Mutating a nanobody against CheW

The target is the chemotaxis protein CheW from Bacillota, an adaptor that couples chemoreceptors to the kinase CheA. The sequence used here may cover just one domain of it.

Target sequence: MKRIVIFGLGSELYGMDIYELQEIIRMVEITRIPKAPSFIEGVINLRGKVIPIIDLKKKFGIVGDENSSERRIIVANIGEQKAGLIVDHVSEVTTVRDEDIEQPPAVLGLESRFISGLAKLGERIVILLKADEILNAMEKKELKNLSEEETNDEASQNI

The binder is a nanobody (VHH). Residues are numbered sequentially along each chain, with no antibody numbering scheme.

Starting nanobody: QVQLQESGGGSVQPGGSLTLSCAASGYTLSNNWMGWFRQAPGKENEGVAAISWSDGDTTYADSVKGRFTISRDNAKDTVYLRMNSLKPEDTAIYYCASFFDFDFNEDLVSYWGQGTQVTVSS

The site on CheW takes in strand residues Arg3, Val5, Gln22 to Ile24 and Val90 to Val93, the helical Ile18 and Tyr19, and the loop residues Leu21, Arg26 and Arg47. At the start, the nanobody's CDR3 loop covers most of this surface, while CDR1 touches Gln22 and CDR2 meets Arg47.

All structures and binding outcomes here are computed predictions, and none comes from an experiment. Each trial mutates the parent, meaning the best design so far, and is compared with it.

Trial 1. L108I in CDR3 lowers predicted affinity. The parent's Leu108 packs against CheW's Val90 and Glu92, whereas the variant cannot be placed on the target with confidence. Isoleucine is the same size as leucine but branches closer to the backbone, so shape may matter here as well as hydrophobicity.

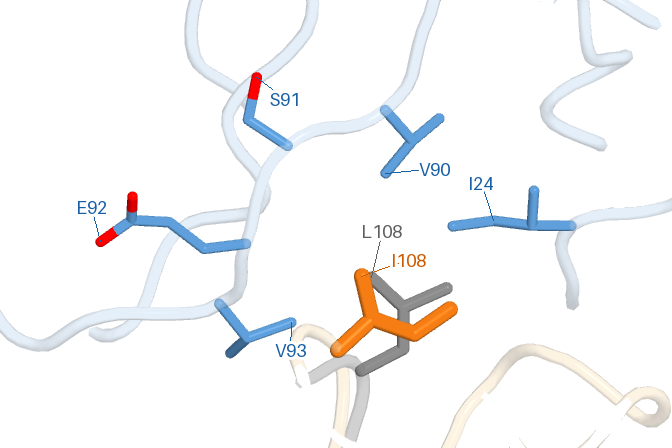
L108I near CheW's Ile24 and Val90 to Val93, with the old side chain gray, the new one orange and target residues blue. The close-ups each come from a single predicted structure, whose polar contacts are dashed; the discussion ignores those that don't recur across predictions.

Trial 2. With Y111G in CDR3, the modelled interface deteriorates. Tyr111 lies against the target's Arg3 and Ile18 and hydrogen-bonds to Tyr19. Glycine has no side chain to do either job and loosens the backbone, which may be why no reliable pose emerges.

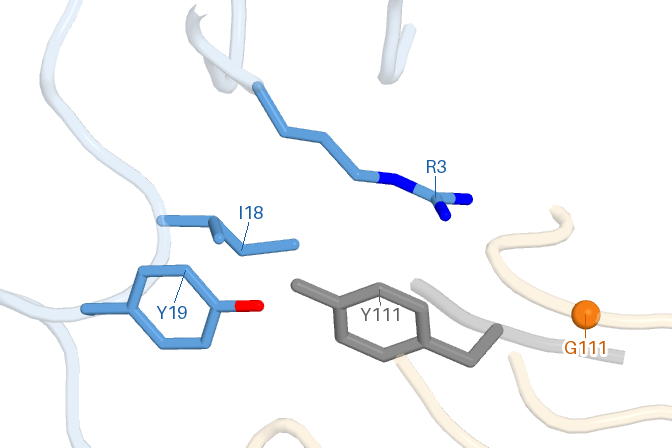
Y111G beside CheW's Arg3, Ile18 and Tyr19.

Trial 3. D55K in CDR2 and F100D in CDR3 together send predicted affinity down sharply. In the parent, Asp55 forms a salt bridge with CheW's Arg47, while Phe100 packs on Ile18, Leu21 to Ile24 and Val93 and makes a backbone hydrogen bond with Ile24. The variant's pose is uncertain. Lysine facing arginine and aspartate on a largely hydrophobic patch are both plausible causes.

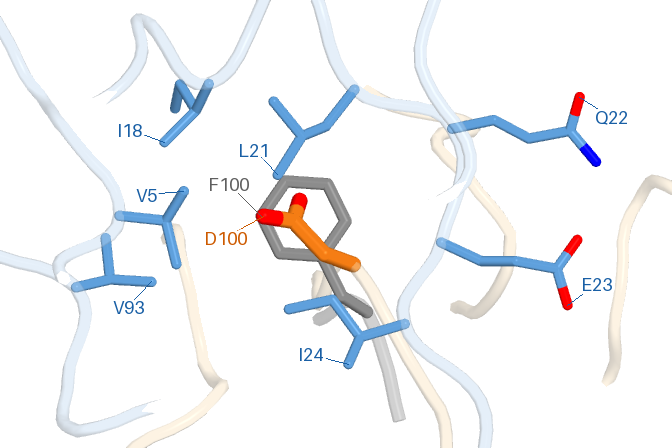
F100D, laid onto the parent's pose, with CheW's Val5, Ile18, Leu21 to Ile24 and Val93.

Trial 4. Three neighboring CDR3 mutations, D107N, L108M and V109L, make the modelled interface deteriorate. The parent's Asp107 pairs its backbone with the target's Val93, Leu108 packs alongside, and Val109 only grazes Arg3 and Val93. Each swap is conservative, but without a dependable pose the loss cannot be traced to any one of them.

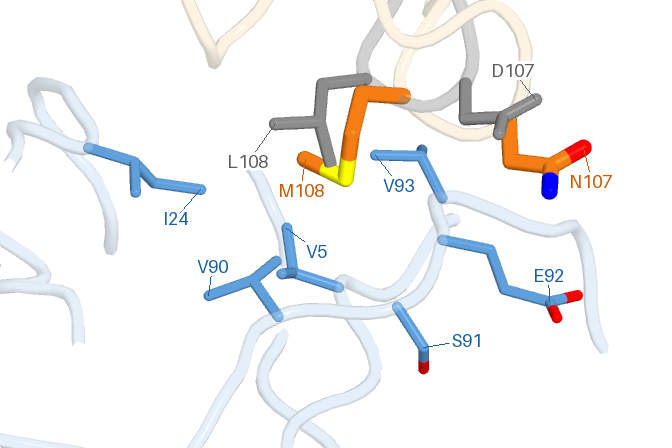
L108M and D107N near CheW's Val5, Ile24 and Val90 to Val93.

Trial 5. Predicted affinity falls when N31G and W33D in CDR1 accompany Y111L. Asn31 rests on CheW's Gln22 in the parent, and Trp33 brushes Glu23. The variant has no trustworthy placement. Aspartate could repel Glu23, and leucine lacks the ring that Tyr111 lays against Arg3 and Ile18, but these effects cannot be separated.

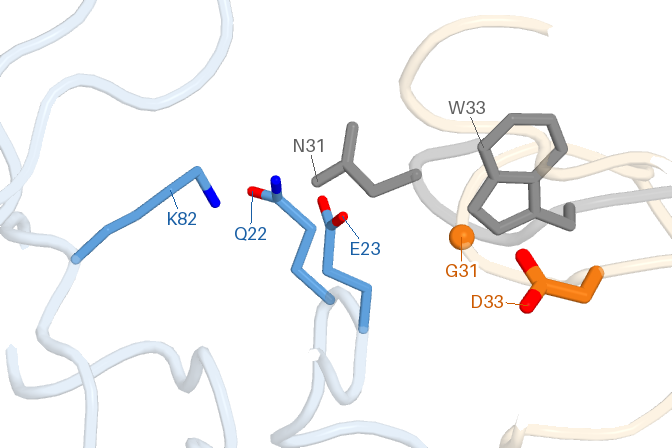
N31G and W33D with CheW's Gln22, Glu23 and Lys82.

Trial 6. N32H in CDR1, with F100L and D107R in CDR3, raises predicted affinity. Where Asn32 only skims the target's Gln22, His32 packs on Ile18 and hydrogen-bonds to its backbone. Leu100 covers less than phenylalanine but holds on to Leu21, Ile24 and the backbone bond. Arg107 keeps the pairing with Val93 and adds a salt bridge to Glu92 and a hydrogen bond to the backbone of Ser91. The credit belongs to the set, and all three mutations enter the parent.

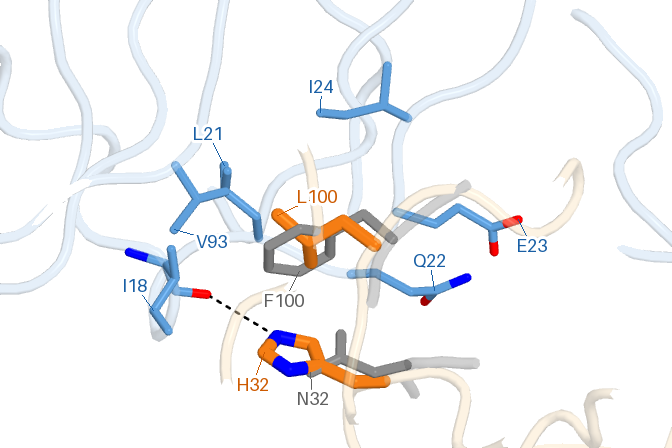
F100L and N32H with CheW's Ile18, Leu21 to Ile24 and Val93.

Trial 7. The pair D55S and L100Q brings a steep fall in predicted affinity, and the pose becomes unreliable. Serine cannot reproduce Asp55's salt bridge to CheW's Arg47, and glutamine brings a polar amide to where Leu100 meets Leu21 and Ile24. As in trial 3, both positions change at once, so either or both could be responsible.

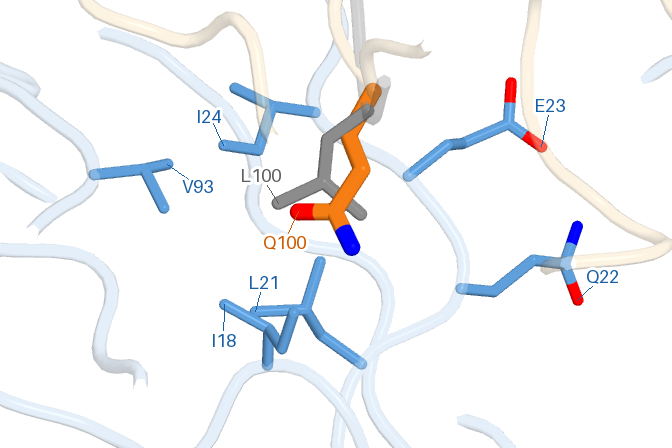
L100Q near CheW's Ile18, Leu21 to Ile24 and Val93.

Trial 8. With F99I and D103E in CDR3, the modelled interface improves. Neither residue at position 99 touches the target consistently. Glu103 preserves the salt bridge to CheW's Arg26 and also packs against it, probably thanks to its extra methylene. Elsewhere, the nanobody's His32 gains a hydrogen bond to the backbone of Leu21, while Arg107 loses its salt bridge to Glu92. An indirect contribution from Ile99 remains possible, and both mutations are carried forward.

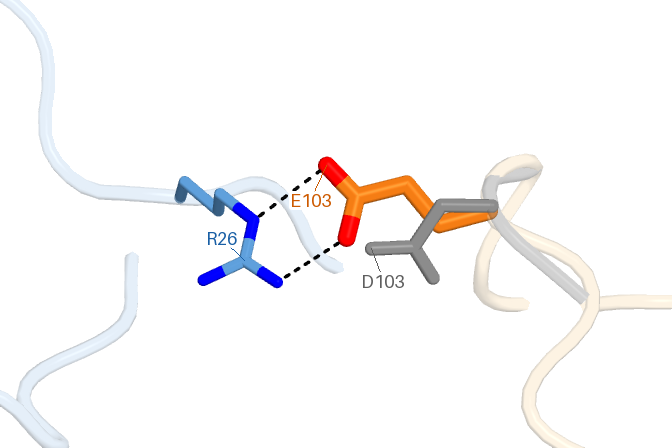
D103E beside CheW's Arg26.

Trial 9. Predicted affinity drops with V109Q in CDR3. Glutamine, like valine, makes only glancing contact with the target's Arg3 and Val93. The differences lie farther away: the nanobody's Phe102 gains packing on Glu23 and a backbone bond with Ile24, while Asp57 stops packing on Arg47 and Arg107 on Glu92. These mixed shifts do not clearly explain the result.

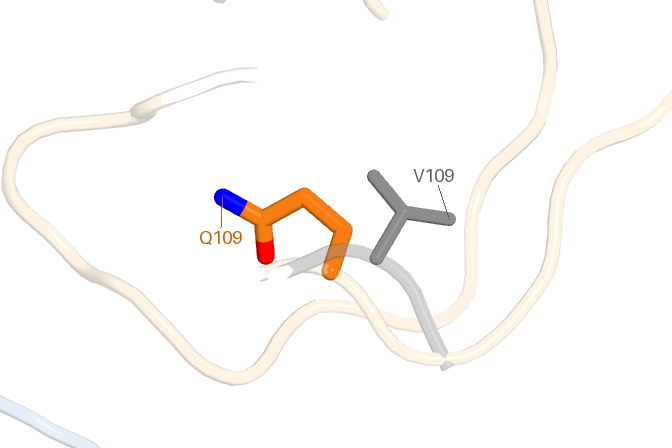
V109Q, with no CheW residue close enough to be drawn.

Trial 10. Combining L108P and S110T in CDR3 makes the modelled interface deteriorate badly. In this parent, Leu108 packs on CheW's Ile24, Val90 and Glu92, and the backbone of Ser110 hydrogen-bonds to Arg3. No convincing pose is found for the variant. Proline could distort a stretch that binds through its backbone, although threonine's added branch may also contribute.

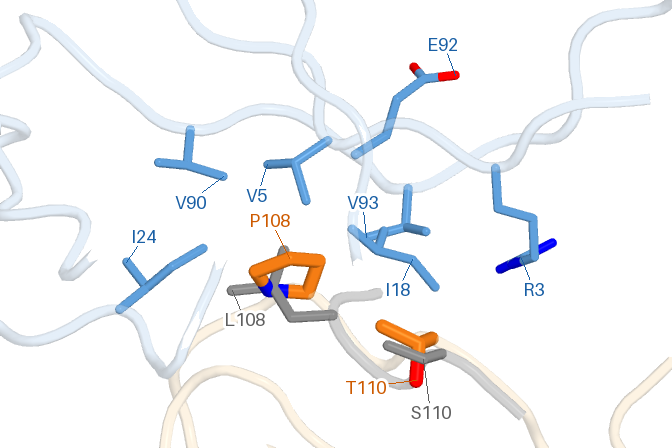
L108P and S110T with CheW's Arg3, Val5, Ile18, Ile24, Val90, Glu92 and Val93.

Trial 11. L100M alone lowers predicted affinity. Methionine retains the packing on the target's Leu21 and the backbone bond with Ile24, but no longer packs against Ile24. The slimmer, more flexible side chain seems to fill this hydrophobic spot less well than branched leucine.

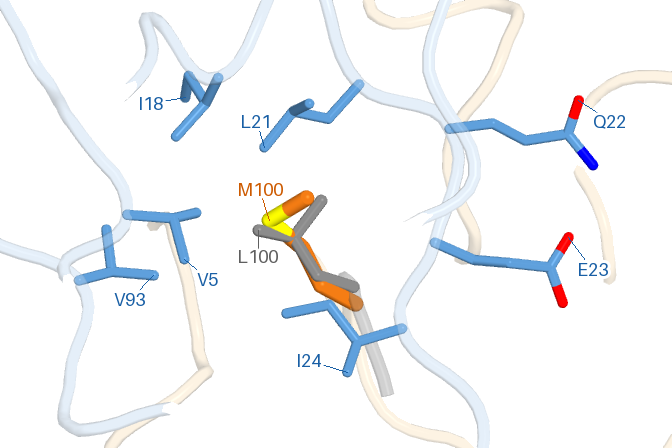
L100M with CheW's Val5, Ile18, Leu21 to Ile24 and Val93.

Trial 12. H32Y and W33Y in CDR1 leave predicted affinity about where it is. Tyr32 gives up histidine's contacts with CheW's Ile18 and Leu21, instead pairing its backbone with Gln22 and both packing on and hydrogen-bonding to Arg47. Tyr33 keeps tryptophan's hydrogen bond to Glu23 but not its packing on Arg47. The nanobody's Asn31 and Val109 gain hydrogen bonds, while Asp57 loses its packing on Arg47. The exchanges appear to balance, and the parent stays.

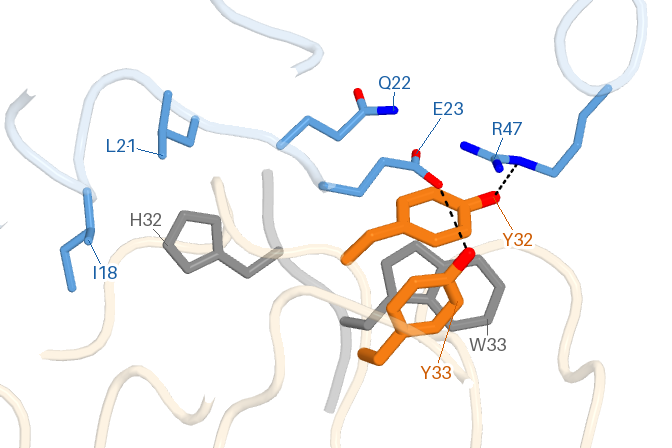
H32Y and W33Y with CheW's Ile18, Leu21 to Glu23 and Arg47.

Trial 13. After Y111F, the modelled interface is essentially as good as before. Phenylalanine still packs on the target's Arg3 and Ile18 but lacks the hydroxyl that bonds to Tyr19. Read alongside trial 2, this suggests that the ring matters more than the hydrogen bond. The parent keeps Tyr111.

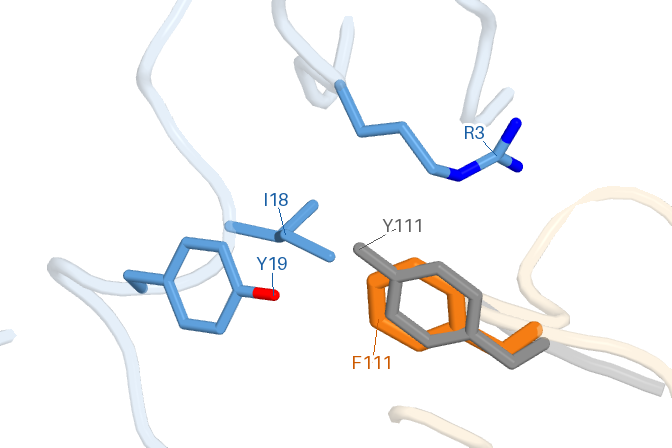
Y111F beside CheW's Arg3, Ile18 and Tyr19.

Trial 14. F102S in CDR3 lifts predicted affinity greatly. Phe102 makes only marginal contact with CheW's Glu23, Ile25 and Arg47, and Ser102 has no persistent contact at all. However, the nanobody's Leu100 now also packs on Val5 and Val93, while Leu108 loses Val90. One reading is that removing a bulky, poorly engaged ring lets the loop settle and seats Leu100 more deeply. This variant becomes the parent.

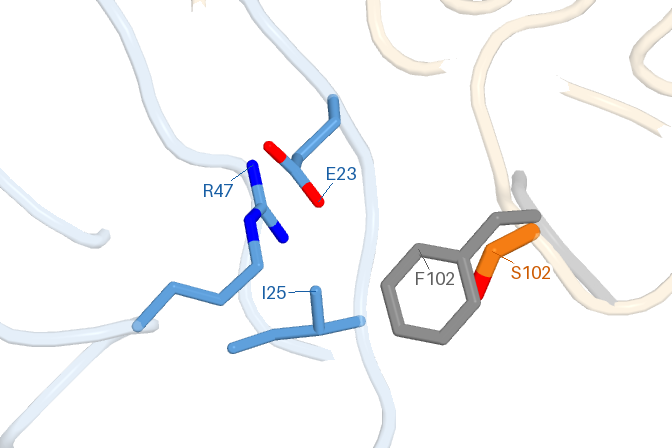
F102S near CheW's Glu23, Ile25 and Arg47.

Trial 15. Under D55N, R107V and L108Y, the modelled interface deteriorates severely. Neutral Asn55 loses the salt bridge to the target's Arg47, although the nanobody's Asp57 forms one instead. Val107 merely grazes Ser91 to Val93, where arginine makes hydrogen bonds and packs. Tyr108 keeps Ile24 and adds packing on Val90 and a hydrogen bond to Arg72, but Leu100 loses Val5 and Val93. The new contacts apparently cannot make up for the combined losses.

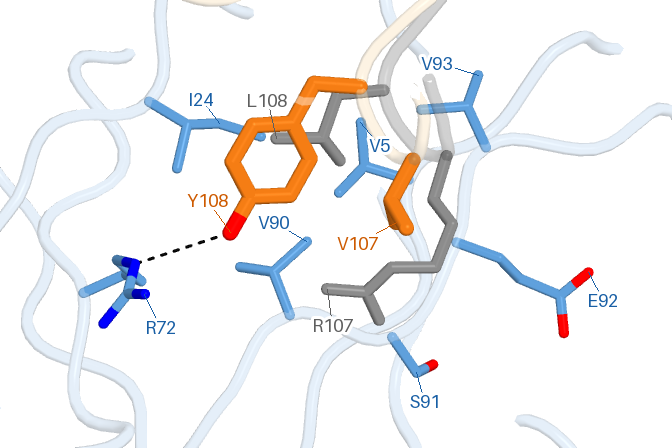
L108Y and R107V with CheW's Val5, Ile24, Arg72 and Val90 to Val93.

Trial 16. Predicted affinity falls a long way with W33I and S110R. Ile33 cannot donate tryptophan's hydrogen bond to CheW's Glu23. Arg110 keeps the backbone bond to Arg3, packs on Ile18 and hydrogen-bonds to the backbone of Leu21 and Gln22. Meanwhile the nanobody's His32 loses its hold on Ile18 and Leu21, despite gains at Leu108 and Val109. The long arginine may displace the histidine, though its effect is not isolated from that of W33I.

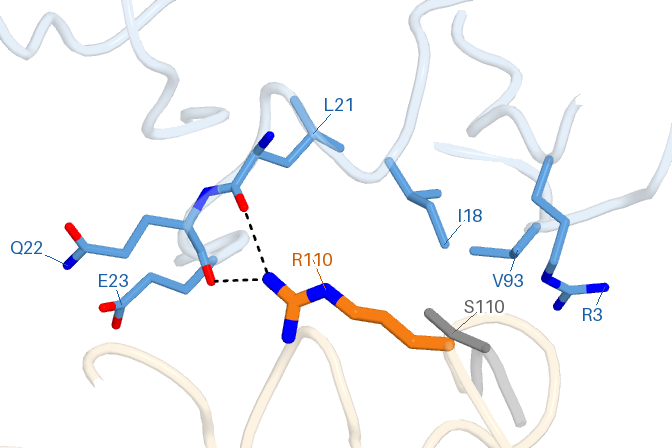
S110R with CheW's Arg3, Ile18, Leu21 to Glu23 and Val93.

The best design overall comes from trial 14 and carries N32H, F99I, F100L, F102S, D103E and D107R. Its predicted affinity is far above that of the starting nanobody, and its interface is modelled with confidence.

Final nanobody: QVQLQESGGGSVQPGGSLTLSCAASGYTLSNHWMGWFRQAPGKENEGVAAISWSDGDTTYADSVKGRFTISRDNAKDTVYLRMNSLKPEDTAIYYCASILDSEFNERLVSYWGQGTQVTVSS

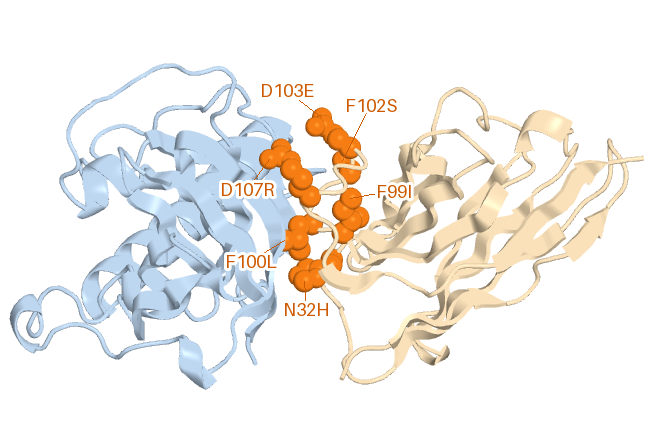
The whole final complex, with CheW pale blue, the nanobody pale orange and side chains that differ from the start as orange spheres.

The predictions favor a hydrophobic center, with the nanobody's Leu100 packed on CheW's Val5, Leu21, Ile24 and Val93, and leucine at 108 beside Ile24. Backbone hydrogen bonds from positions 100, 107 and 110 hold CDR3 to the target's strands. Position 111 appears to need an aromatic ring near Arg3, with the hydroxyl optional, and position 102 does much better with serine than phenylalanine.

Around that center, the favored design sets Asp55 against CheW's Arg47, Glu103 against Arg26, and Arg107 along Ser91 to Val93, though none of these is tested alone. In CDR1, His32 bonds to the target's backbone and Trp33 to Glu23, and a pair of tyrosines is predicted to serve about as well.

The single mutations argue against methionine at 100, isoleucine at 108, glutamine at 109 and glycine at 111. Less directly, the combined trials suggest avoiding polar or charged residues at 100, loss of the acid at 55, proline at 108, and a long side chain at 110 that competes with His32.